# An antibody Fv against a tetratricopeptide repeat protein

The site on this Burkholderiaceae tetratricopeptide repeat protein posed a problem of mixed chemistry. Its largely helical surface set greasy side chains, which favor burial, beside charged ones, which need water or a polar partner. The structures and binding effects described here were inferred by computation, never observed.

Target sequence: MHMAMKLPEELTKDVYAYGAAGREAWKKGDIAEAEVNFTKAWEILPEPREQYDLAQSMTRGFVVFYRDTKQFDKAVHWLAEMKKAYGSGTGPDLTIGFLSGTVYFEAGDLDKSAEFFVPLYEQFGNRPFSGEDKKYLEFAKRASKGSK

Starting antibody: VH: EVKLHQSGAELVNPGASVKISCKAPGYIIYISLIEWVKQRPGHGLEWIGEILPVFGIINYNEKFKDKATFTADTSSNTAYMQLSSLTSDDSAVYYCAKAPRFYWGQGTTVTVSS VL: DIELTQSPSSMYASLGERVTITCKASQDVDFFFNWFQQKPGKSPKTLIYHTDRLMDGVPSRFSGSGSGQDYSLIISSLEFEDMGIYYCLQSYNVPNTFGGGTKLELK

In silico complex, binder last:
């Protein structure tokens, strides 16, 4: 279990407000405005930011944002920040491993994507892929057969 | 051979609930896919459902969704299945197992008094 | 749901005989297939996981094979201790499903 601190309620409200503004800008296609708002939310966390429980969901959010807006160098940077927020251990490694697989898949680095997806598929089958885009599971299945 | 360890036999009244524990020595429950299985006397094996805490996965067989509830307690490294509103049809041996290889528990006999 | 048709439901065999038990899945289960043995009054014991991988401590006379929808458990030379009920399982898609079982008895 990763022990994390809670942010004071007043600051938490501000984090959520900037997060909501960022998601609204993203929905409208204003990627620059979305990034500004997400960054403002992040900067509310006192340093070292990774000690807060909100850092886990926020770093994950940055990975998804940069992956889905095709900013893959930034997505990879935020995977490293996610490792800091989640801490070390097999549990964090499994969670971050799935997202890493998705980032490299979208970036077109299928070899590196398979390095993350194939072990997950072999261990758990389709379960880590549940609720995600079917292309990831379909790729994991193909990559697993090719590695045999 | 690795074996999962389950809580002991239960004799209960109709309408009661029971909570069966499952421990996996040498494994971390949080990252384990734990399966729950029912076997009535003279019947085959029936899948109740599963829990994989690290990915937030809980899957129930539709037949058991109003009967069984799965939880996992990371601090005690224990998985649980609660069976509610017990009837005579719930009298069975209940197993936990760790996927994908299926290391089985010893089973927990639940007897619902008639 | 994926249905498993396990055959036969029961059989008699002699010591030293080669025994084959089959399971047919209603769809491709991509090698996510296990075989279990259950003796009277005992919990199930895994013999084979992932189609053809022998569990540690299981005698080498047991083997598994298959792909797609068709899977088999083979006992190359039956021994007295092999009496019991055998089950197959697919864990490819939830709900996981078991075969109906095969009761193996000595002639």
């Amino acid at each position: 279990m990763h022990m994390a601190m809670k942010l004071p309620e007043e600051l938490t409200k501000d984090v959520y407000a900037y997060g909501a503004a960022g998601r609204e800008a993203w929905k409208k296609g204003d990627i620059a405005e979305a990034e500004v708002n997400f960054t403002k939310a992040w900067e509310i966390l006192p340093e070292p930011r990774e000690q807060y429980d909100l850092a886990q969901s926020m770093t994950r959010g940055f990975v998804v944002f940069y992956r889905d807006t095709k900013q893959f160098d930034k997505a990879v940077h935020w995977l490293a920040e996610m490792k800091k927020a989640y801490g070390s251990g097999t549990g964090p490694d499994l969670t971050i491993g799935f997202l890493s697989g998705t980032v490299y898949f979208e970036a077109g680095d299928l070899d590196k994507s398979a390095e993350f997806f194939v072990p997950l598929y072999e261990q758990f089958g389709n379960r880590p892929f549940s609720g995600e885009d079917k292309k990831y599971l379909e790729f994991a299945k193909r990559a697993s057969k090719g590695s045999k | 051979e690795v074996k999962l360890h389950q809580s002991g036999a239960e004799l209960v009244n109709p309408g009661a609930s029971v909570k069966i524990s499952c421990k996996a020595p040498g494994y971390i429950i949080y990252i384990s896919l734990i399966e729950w299985v029912k076997q009535r006397p003279g019947h085959g094996l029936e899948w109740i459902g599963e829990i994989l805490p690290v990915f937030g996965i809980i899957n129930y067989n539709e037949k058991f969704k109003d009967k069984a509830t799965f939880t996992a307690d990371t601090s005690s490294n224990t998985a649980y299945m609660q069976l509610s509103s017990l009837t005579s049809d719930d009298s069975a041996v209940y197993y936990c197992a760790k996927a994908p290889r299926f290391y089985w528990g010893q089973g927990t006999t639940v007897t619902v008094s008639s | 749901d994926i249905e498993l048709t396990q055959s036969p439901s029961s059989m008699y065999a002699s010591l030293g005989e080669r025994v084959t038990i089959t399971c047919k899945a209603s769809q491709d289960v991509d090698f996510f297939f296990n075989w279990f043995q259950q003796k009277p009054g005992k919990s199930p014991k895994t013999l084979i996981y992932h189609t053809d991988r022998l569990m540690d401590g299981v005698p080498s006379r047991f083997s598994g094979s298959g792909s797609g929808q068709d899977y088999s458990l083979i006992i190359s030379s039956l021994e007295f201790e092999d009496m019991g009920i055998y089950y197959c399982l697919q864990s490819y898609n939830v709900p996981n499903t078991f075969g109906g079982g095969t009761k193996l008895e000595l002639k």

Antibody residues are labelled heavy or light and numbered sequentially along each chain; unlabelled residues are the target's. The starting design served as the current lead until displaced.

## Around F124 and R127

The first mutant changed heavy L to D at position 52, where leucine had packed against F124. Carrying this edit, the antibody was predicted to bind far worse than the current lead. No reliable pose emerged, plausibly because burying a carboxylate against an aromatic ring is costly.

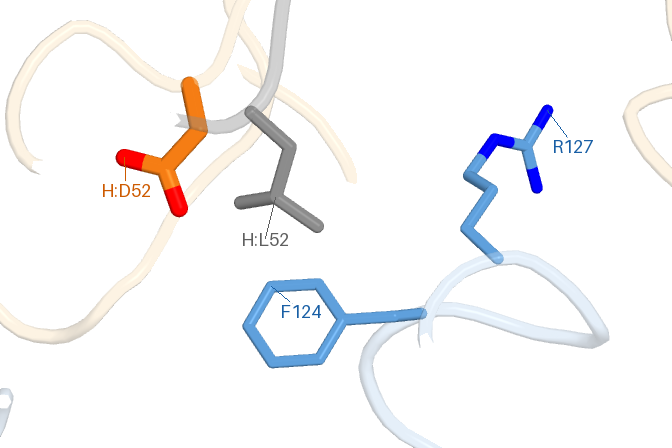
Heavy L to D at position 52, overlaid on the earlier pose near F124 and R127, with the old side chain gray, the new orange and target residues blue. The close-ups each come from a single predicted structure, whose polar contacts are dashed; the discussion ignores those that don't recur across predictions.

Light N to Q at position 96 lengthened an amide that had hydrogen-bonded to R127. The computed verdict was a large loss. The complex could not be modelled with confidence; perhaps the longer side chain lacked room.

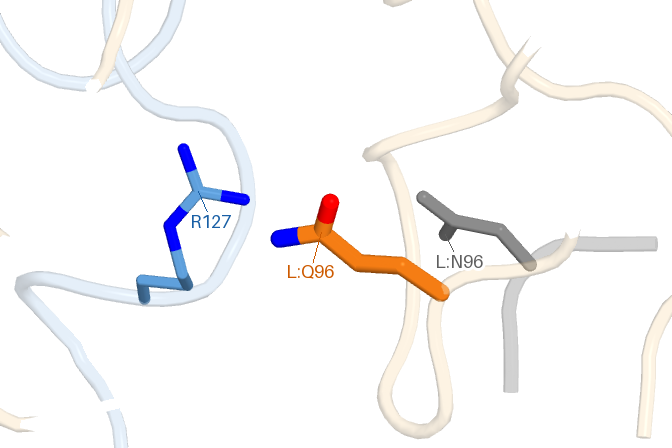
Light N to Q at position 96, with R127.

Light S to F at position 91 altered a residue whose backbone had hydrogen-bonded to R127. The edit was expected to strengthen binding, and this mutant became the current lead. The backbone bond survived, while light D30 lost its salt bridge to K145. The contacts did not explain the gain.

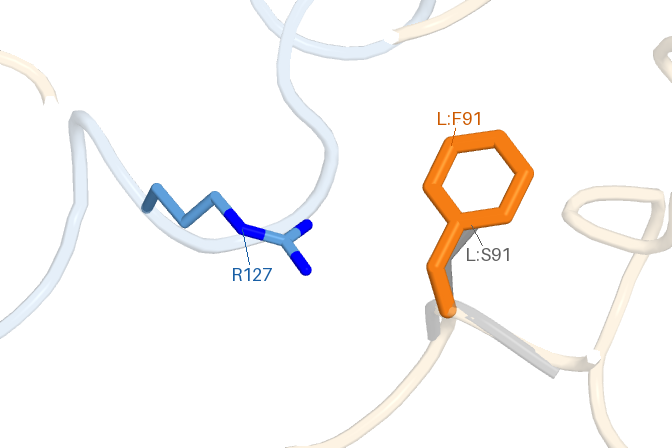
Light S to F at position 91, with R127.

## The aromatic contacts

The next mutant combined heavy P to W at position 100 with light D to Y at position 30. The proline had grazed Q123, and the aspartate had hydrogen-bonded to Y121. For this pair, the predicted verdict was strongly unfavorable. No dependable pose was found, and either bulky ring could have been responsible.

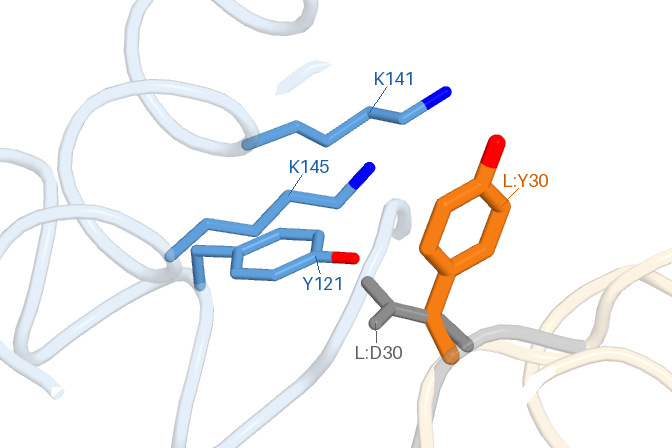
Light D to Y at position 30, with Y121, K141 and K145.

Heavy L to F at position 52 revisited the leucine lying against F124. This made little difference to predicted binding, and the current lead stayed. The new ring still met F124, as heavy P100 now did, but heavy F55 lost L120 and F124. Gains and losses apparently cancelled.

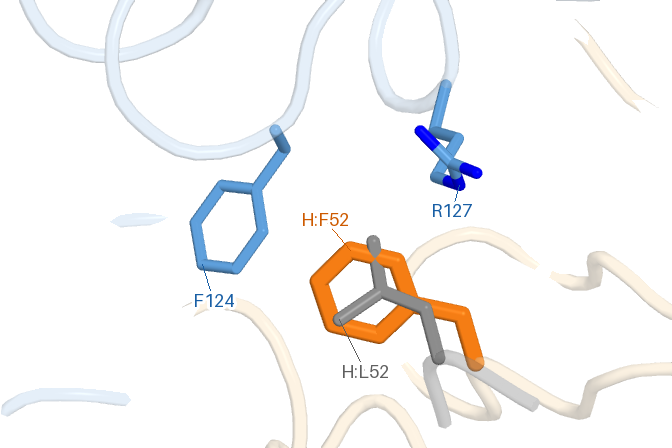
Heavy L to F at position 52, with F124 and R127.

Heavy F to L at position 55 replaced a ring that had spanned L94, L120, F124 and P128. When it was introduced, the modelled complex was weaker, and the edit was dropped. Leucine reached only P128, suggesting that this hydrophobic patch needed a broader side chain.

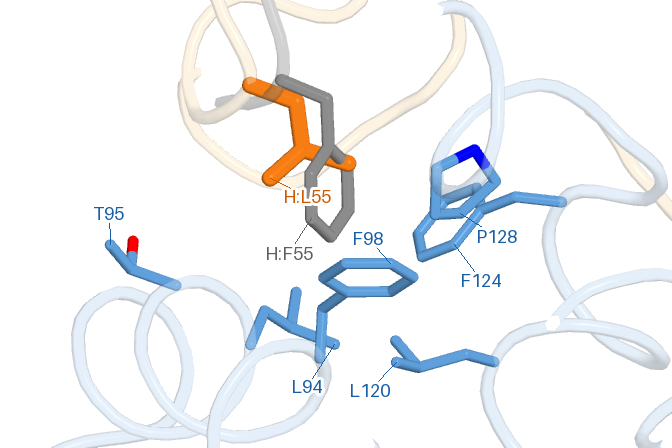
Heavy F to L at position 55, with L94, L120, F124 and P128.

## The polar network and its surroundings

Three edits came together: heavy E to D at position 50, light F to Y at 31 and light N to G at 96. Heavy E50 had packed and formed a salt bridge with R127, light N96 had hydrogen-bonded to it, and light F31 had contacted Y121, E122 and K148. Carrying all three, the antibody was predicted to bind like the current lead, which stayed.

Heavy D50 kept the salt bridge, light Y31 packed on Y121 and hydrogen-bonded to S144, and light D30 regained K145. Light G96 made no lasting contact, so the hydrogen bond from that position seemed dispensable in this combination.

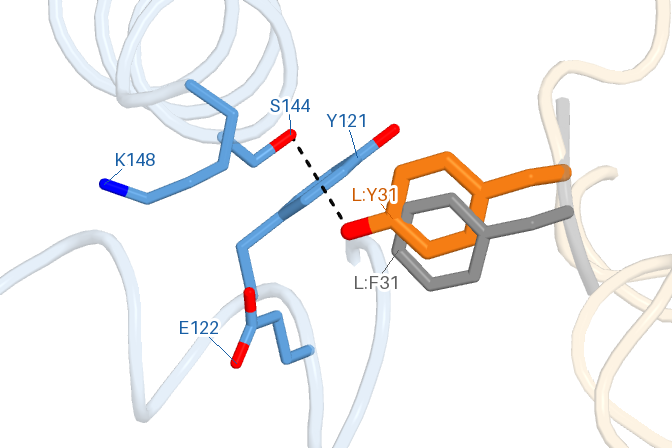
Light F to Y at position 31, with Y121, E122, S144 and K148.

Another mutant joined heavy R to E at position 101, light R to L at 53 and light N to D at 93. Neither arginine had steadily touched the target; the asparagine had hydrogen-bonded to N126. The computed verdict was a gain, and all three were carried forward. Light D93 kept the bond, and the other two remained out of contact. A more negative antibody may have suited this lysine- and arginine-bearing site, though no single edit could be credited.

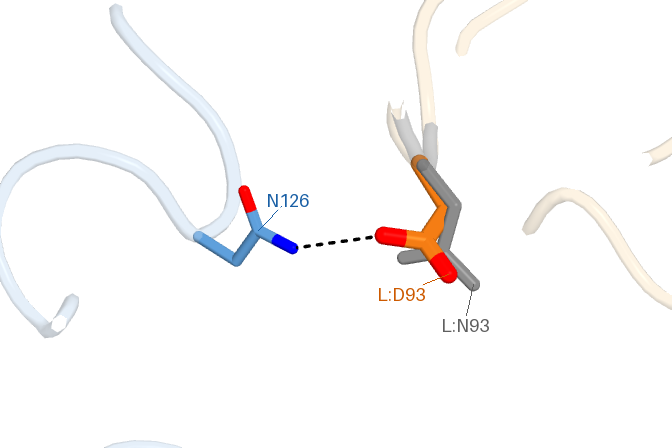
Light N to D at position 93, with N126.

## The Y121 and L94 flanks

Light F to I at position 32 removed a ring resting on Y121 and G125. The edit was expected to weaken binding and was not kept. Isoleucine retained only Y121, and light H50 traded its hydrogen bond to the E122 backbone for one to K148. A flat ring probably covered the exposed backbone at G125 better than a branched chain.

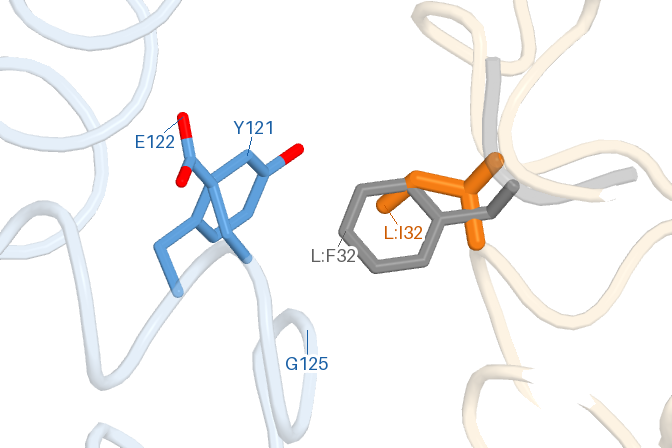
Light F to I at position 32, with Y121, E122 and G125.

Heavy I to W at position 31 accompanied light F to D at 91 and light D to Y at 93. The old residues had, respectively, packed against T90 and L94, bonded through the backbone to R127, and hydrogen-bonded to N126. For this trio, the predicted verdict was strongly unfavorable. Without a trustworthy pose, crowding could not be distinguished from misplaced charge.

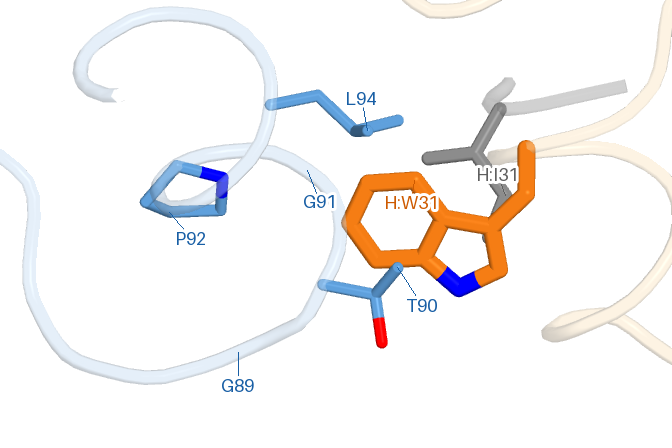
Heavy I to W at position 31, overlaid on the earlier pose near T90, G91 and L94.

## The margins of R127 and K148

Next came heavy L to Y at position 52, heavy N to S at 59 and light V to S at 94. The leucine had packed against F124, while the others had brushed R127. Together the edits greatly hurt predicted binding. Tyrosine still met F124, but neither serine held a contact, heavy I31 and V54 lost L94, and heavy F55 lost L120. Since phenylalanine had been tolerated, the added hydroxyl was a suspect, as were both serines.

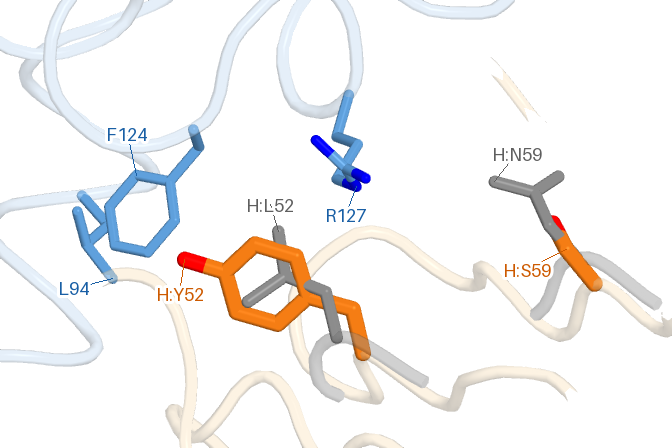
Heavy L to Y at position 52 and N to S at 59, with L94, F124 and R127.

Heavy I to S at position 57 was combined with light F to Q at 31 and light D to N at 93. These had, respectively, packed against R127, skimmed K148 and hydrogen-bonded to N126. When the edits were introduced, the modelled complex was about as tight, and the current lead stayed. Serine only grazed R127, while the other contacts persisted, suggesting fairly permissive positions.

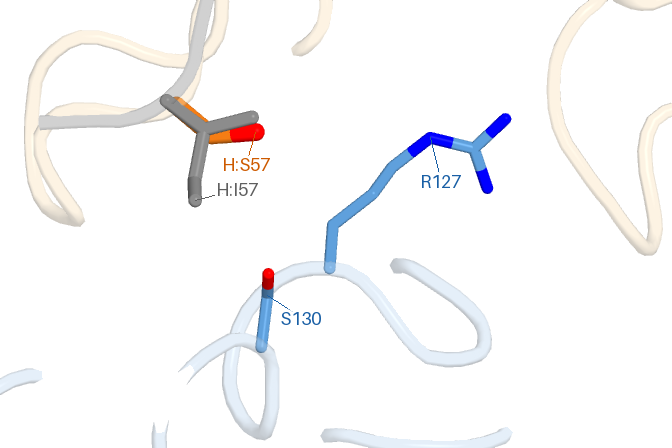
Heavy I to S at position 57, with R127 and S130.

Light F to Y at position 31 was then tried alone, on the ring skimming K148. Carrying it, the antibody was predicted to bind like the current lead, and the edit was left behind. Tyrosine packed against K148 and hydrogen-bonded to S144, a bond that perhaps merely replaced one to water.

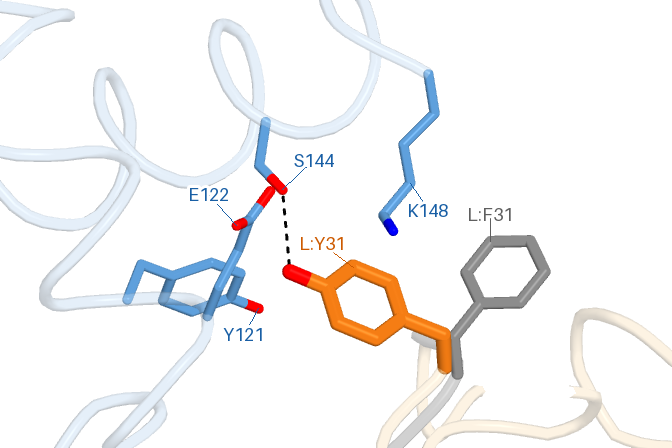
Light F to Y at position 31, with Y121, E122, S144 and K148.

## Outside the contact surface

Heavy P to R at position 53 was paired with light L to K at 53; neither old residue had a steady target contact. The computed verdict was a gain, and this mutant became the current lead. The new residues made no steady contact either, leaving the gain unexplained. Their positive charge argued against a simple rule that more negative was better.

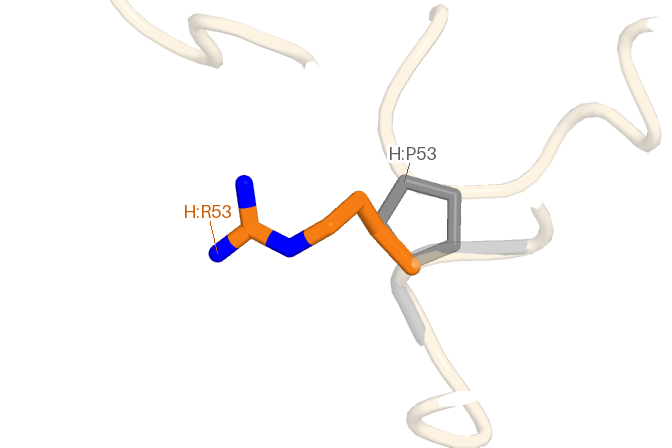
Heavy P to R at position 53, with no target residue near enough to draw.

## The packing over F124 and G125

Heavy L to A at position 33 came with heavy L to M at 52. Both leucines had contacted F124, and heavy L33 also R127. The pair was expected to weaken binding and was discarded. Alanine kept only F124; methionine reached both, but heavy E50 lost its packing on R127 and heavy F55 lost L120. The smaller alanine may have left a gap, though its effect was not isolated.

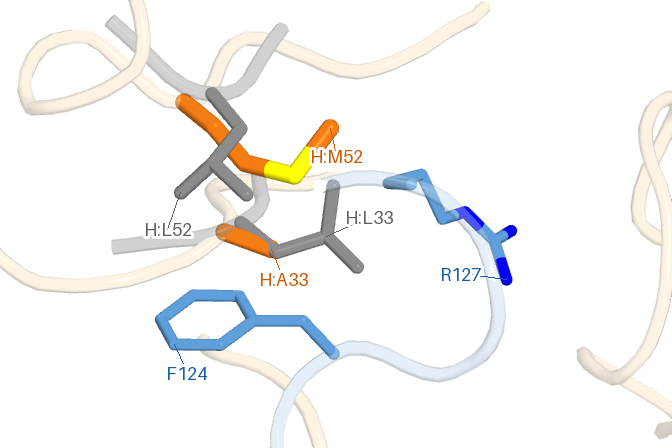
Heavy L to A at position 33 and L to M at 52, with F124 and R127.

Heavy L to A at position 33 returned with light F to L at 32 and light N to L at 96. Heavy L33 had contacted F124 and R127, light F32 had covered Y121, E122 and G125, and light N96 had hydrogen-bonded to R127. For this set, the predicted verdict was strongly unfavorable. Alanine scarcely reached its partners, light L32 kept only Y121, and light L96 had no stable contact. Heavy E35 gained a salt bridge to R127, but light F91 lost its backbone bond there. Several losses probably compounded.

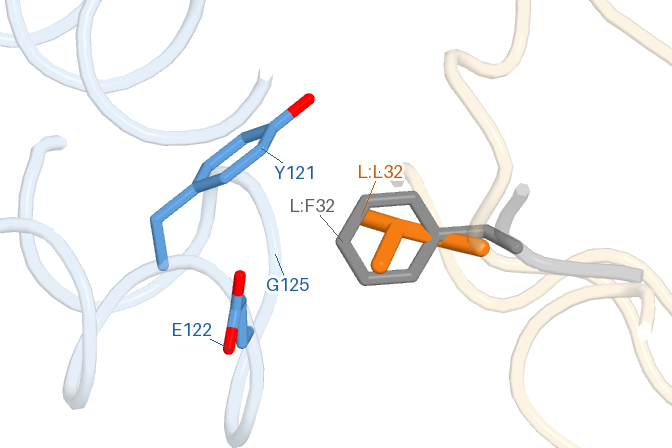
Light F to L at position 32, with Y121, E122 and G125.

## What the site favored

The best design carried heavy P to R at position 53 and R to E at 101, with light R to K at 53, S to F at 91 and N to D at 93. It was predicted to bind far better than the start, with a confidently modelled interface.

Final antibody: VH: EVKLHQSGAELVNPGASVKISCKAPGYIIYISLIEWVKQRPGHGLEWIGEILRVFGIINYNEKFKDKATFTADTSSNTAYMQLSSLTSDDSAVYYCAKAPEFYWGQGTTVTVSS VL: DIELTQSPSSMYASLGERVTITCKASQDVDFFFNWFQQKPGKSPKTLIYHTDKLMDGVPSRFSGSGSGQDYSLIISSLEFEDMGIYYCLQFYDVPNTFGGGTKLELK

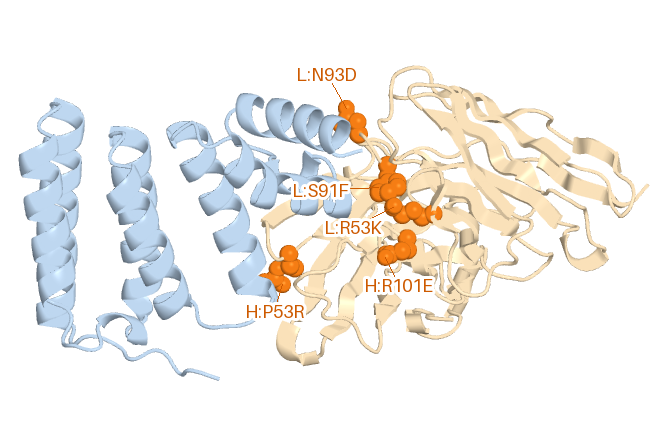
The final complex, with the target pale blue, the antibody pale orange and side chains differing from the start as orange spheres.

The predictions favored phenylalanine at heavy 55, across L94, L120, F124 and P128, and at light 32, over Y121 and G125. Against F124, they favored leucine or phenylalanine at heavy 52 and, less certainly, leucine at heavy 33. Around R127, the better designs kept an acid at heavy 50, asparagine at light 96 and the backbone bond from light 91, where phenylalanine beat serine. Light 93 could meet N126 with either aspartate or asparagine, and light 31 tolerated variety.

The changes to avoid, by these predictions, were aspartate at heavy 52, glutamine at light 96 and shrinking the rings at heavy 55 or light 32.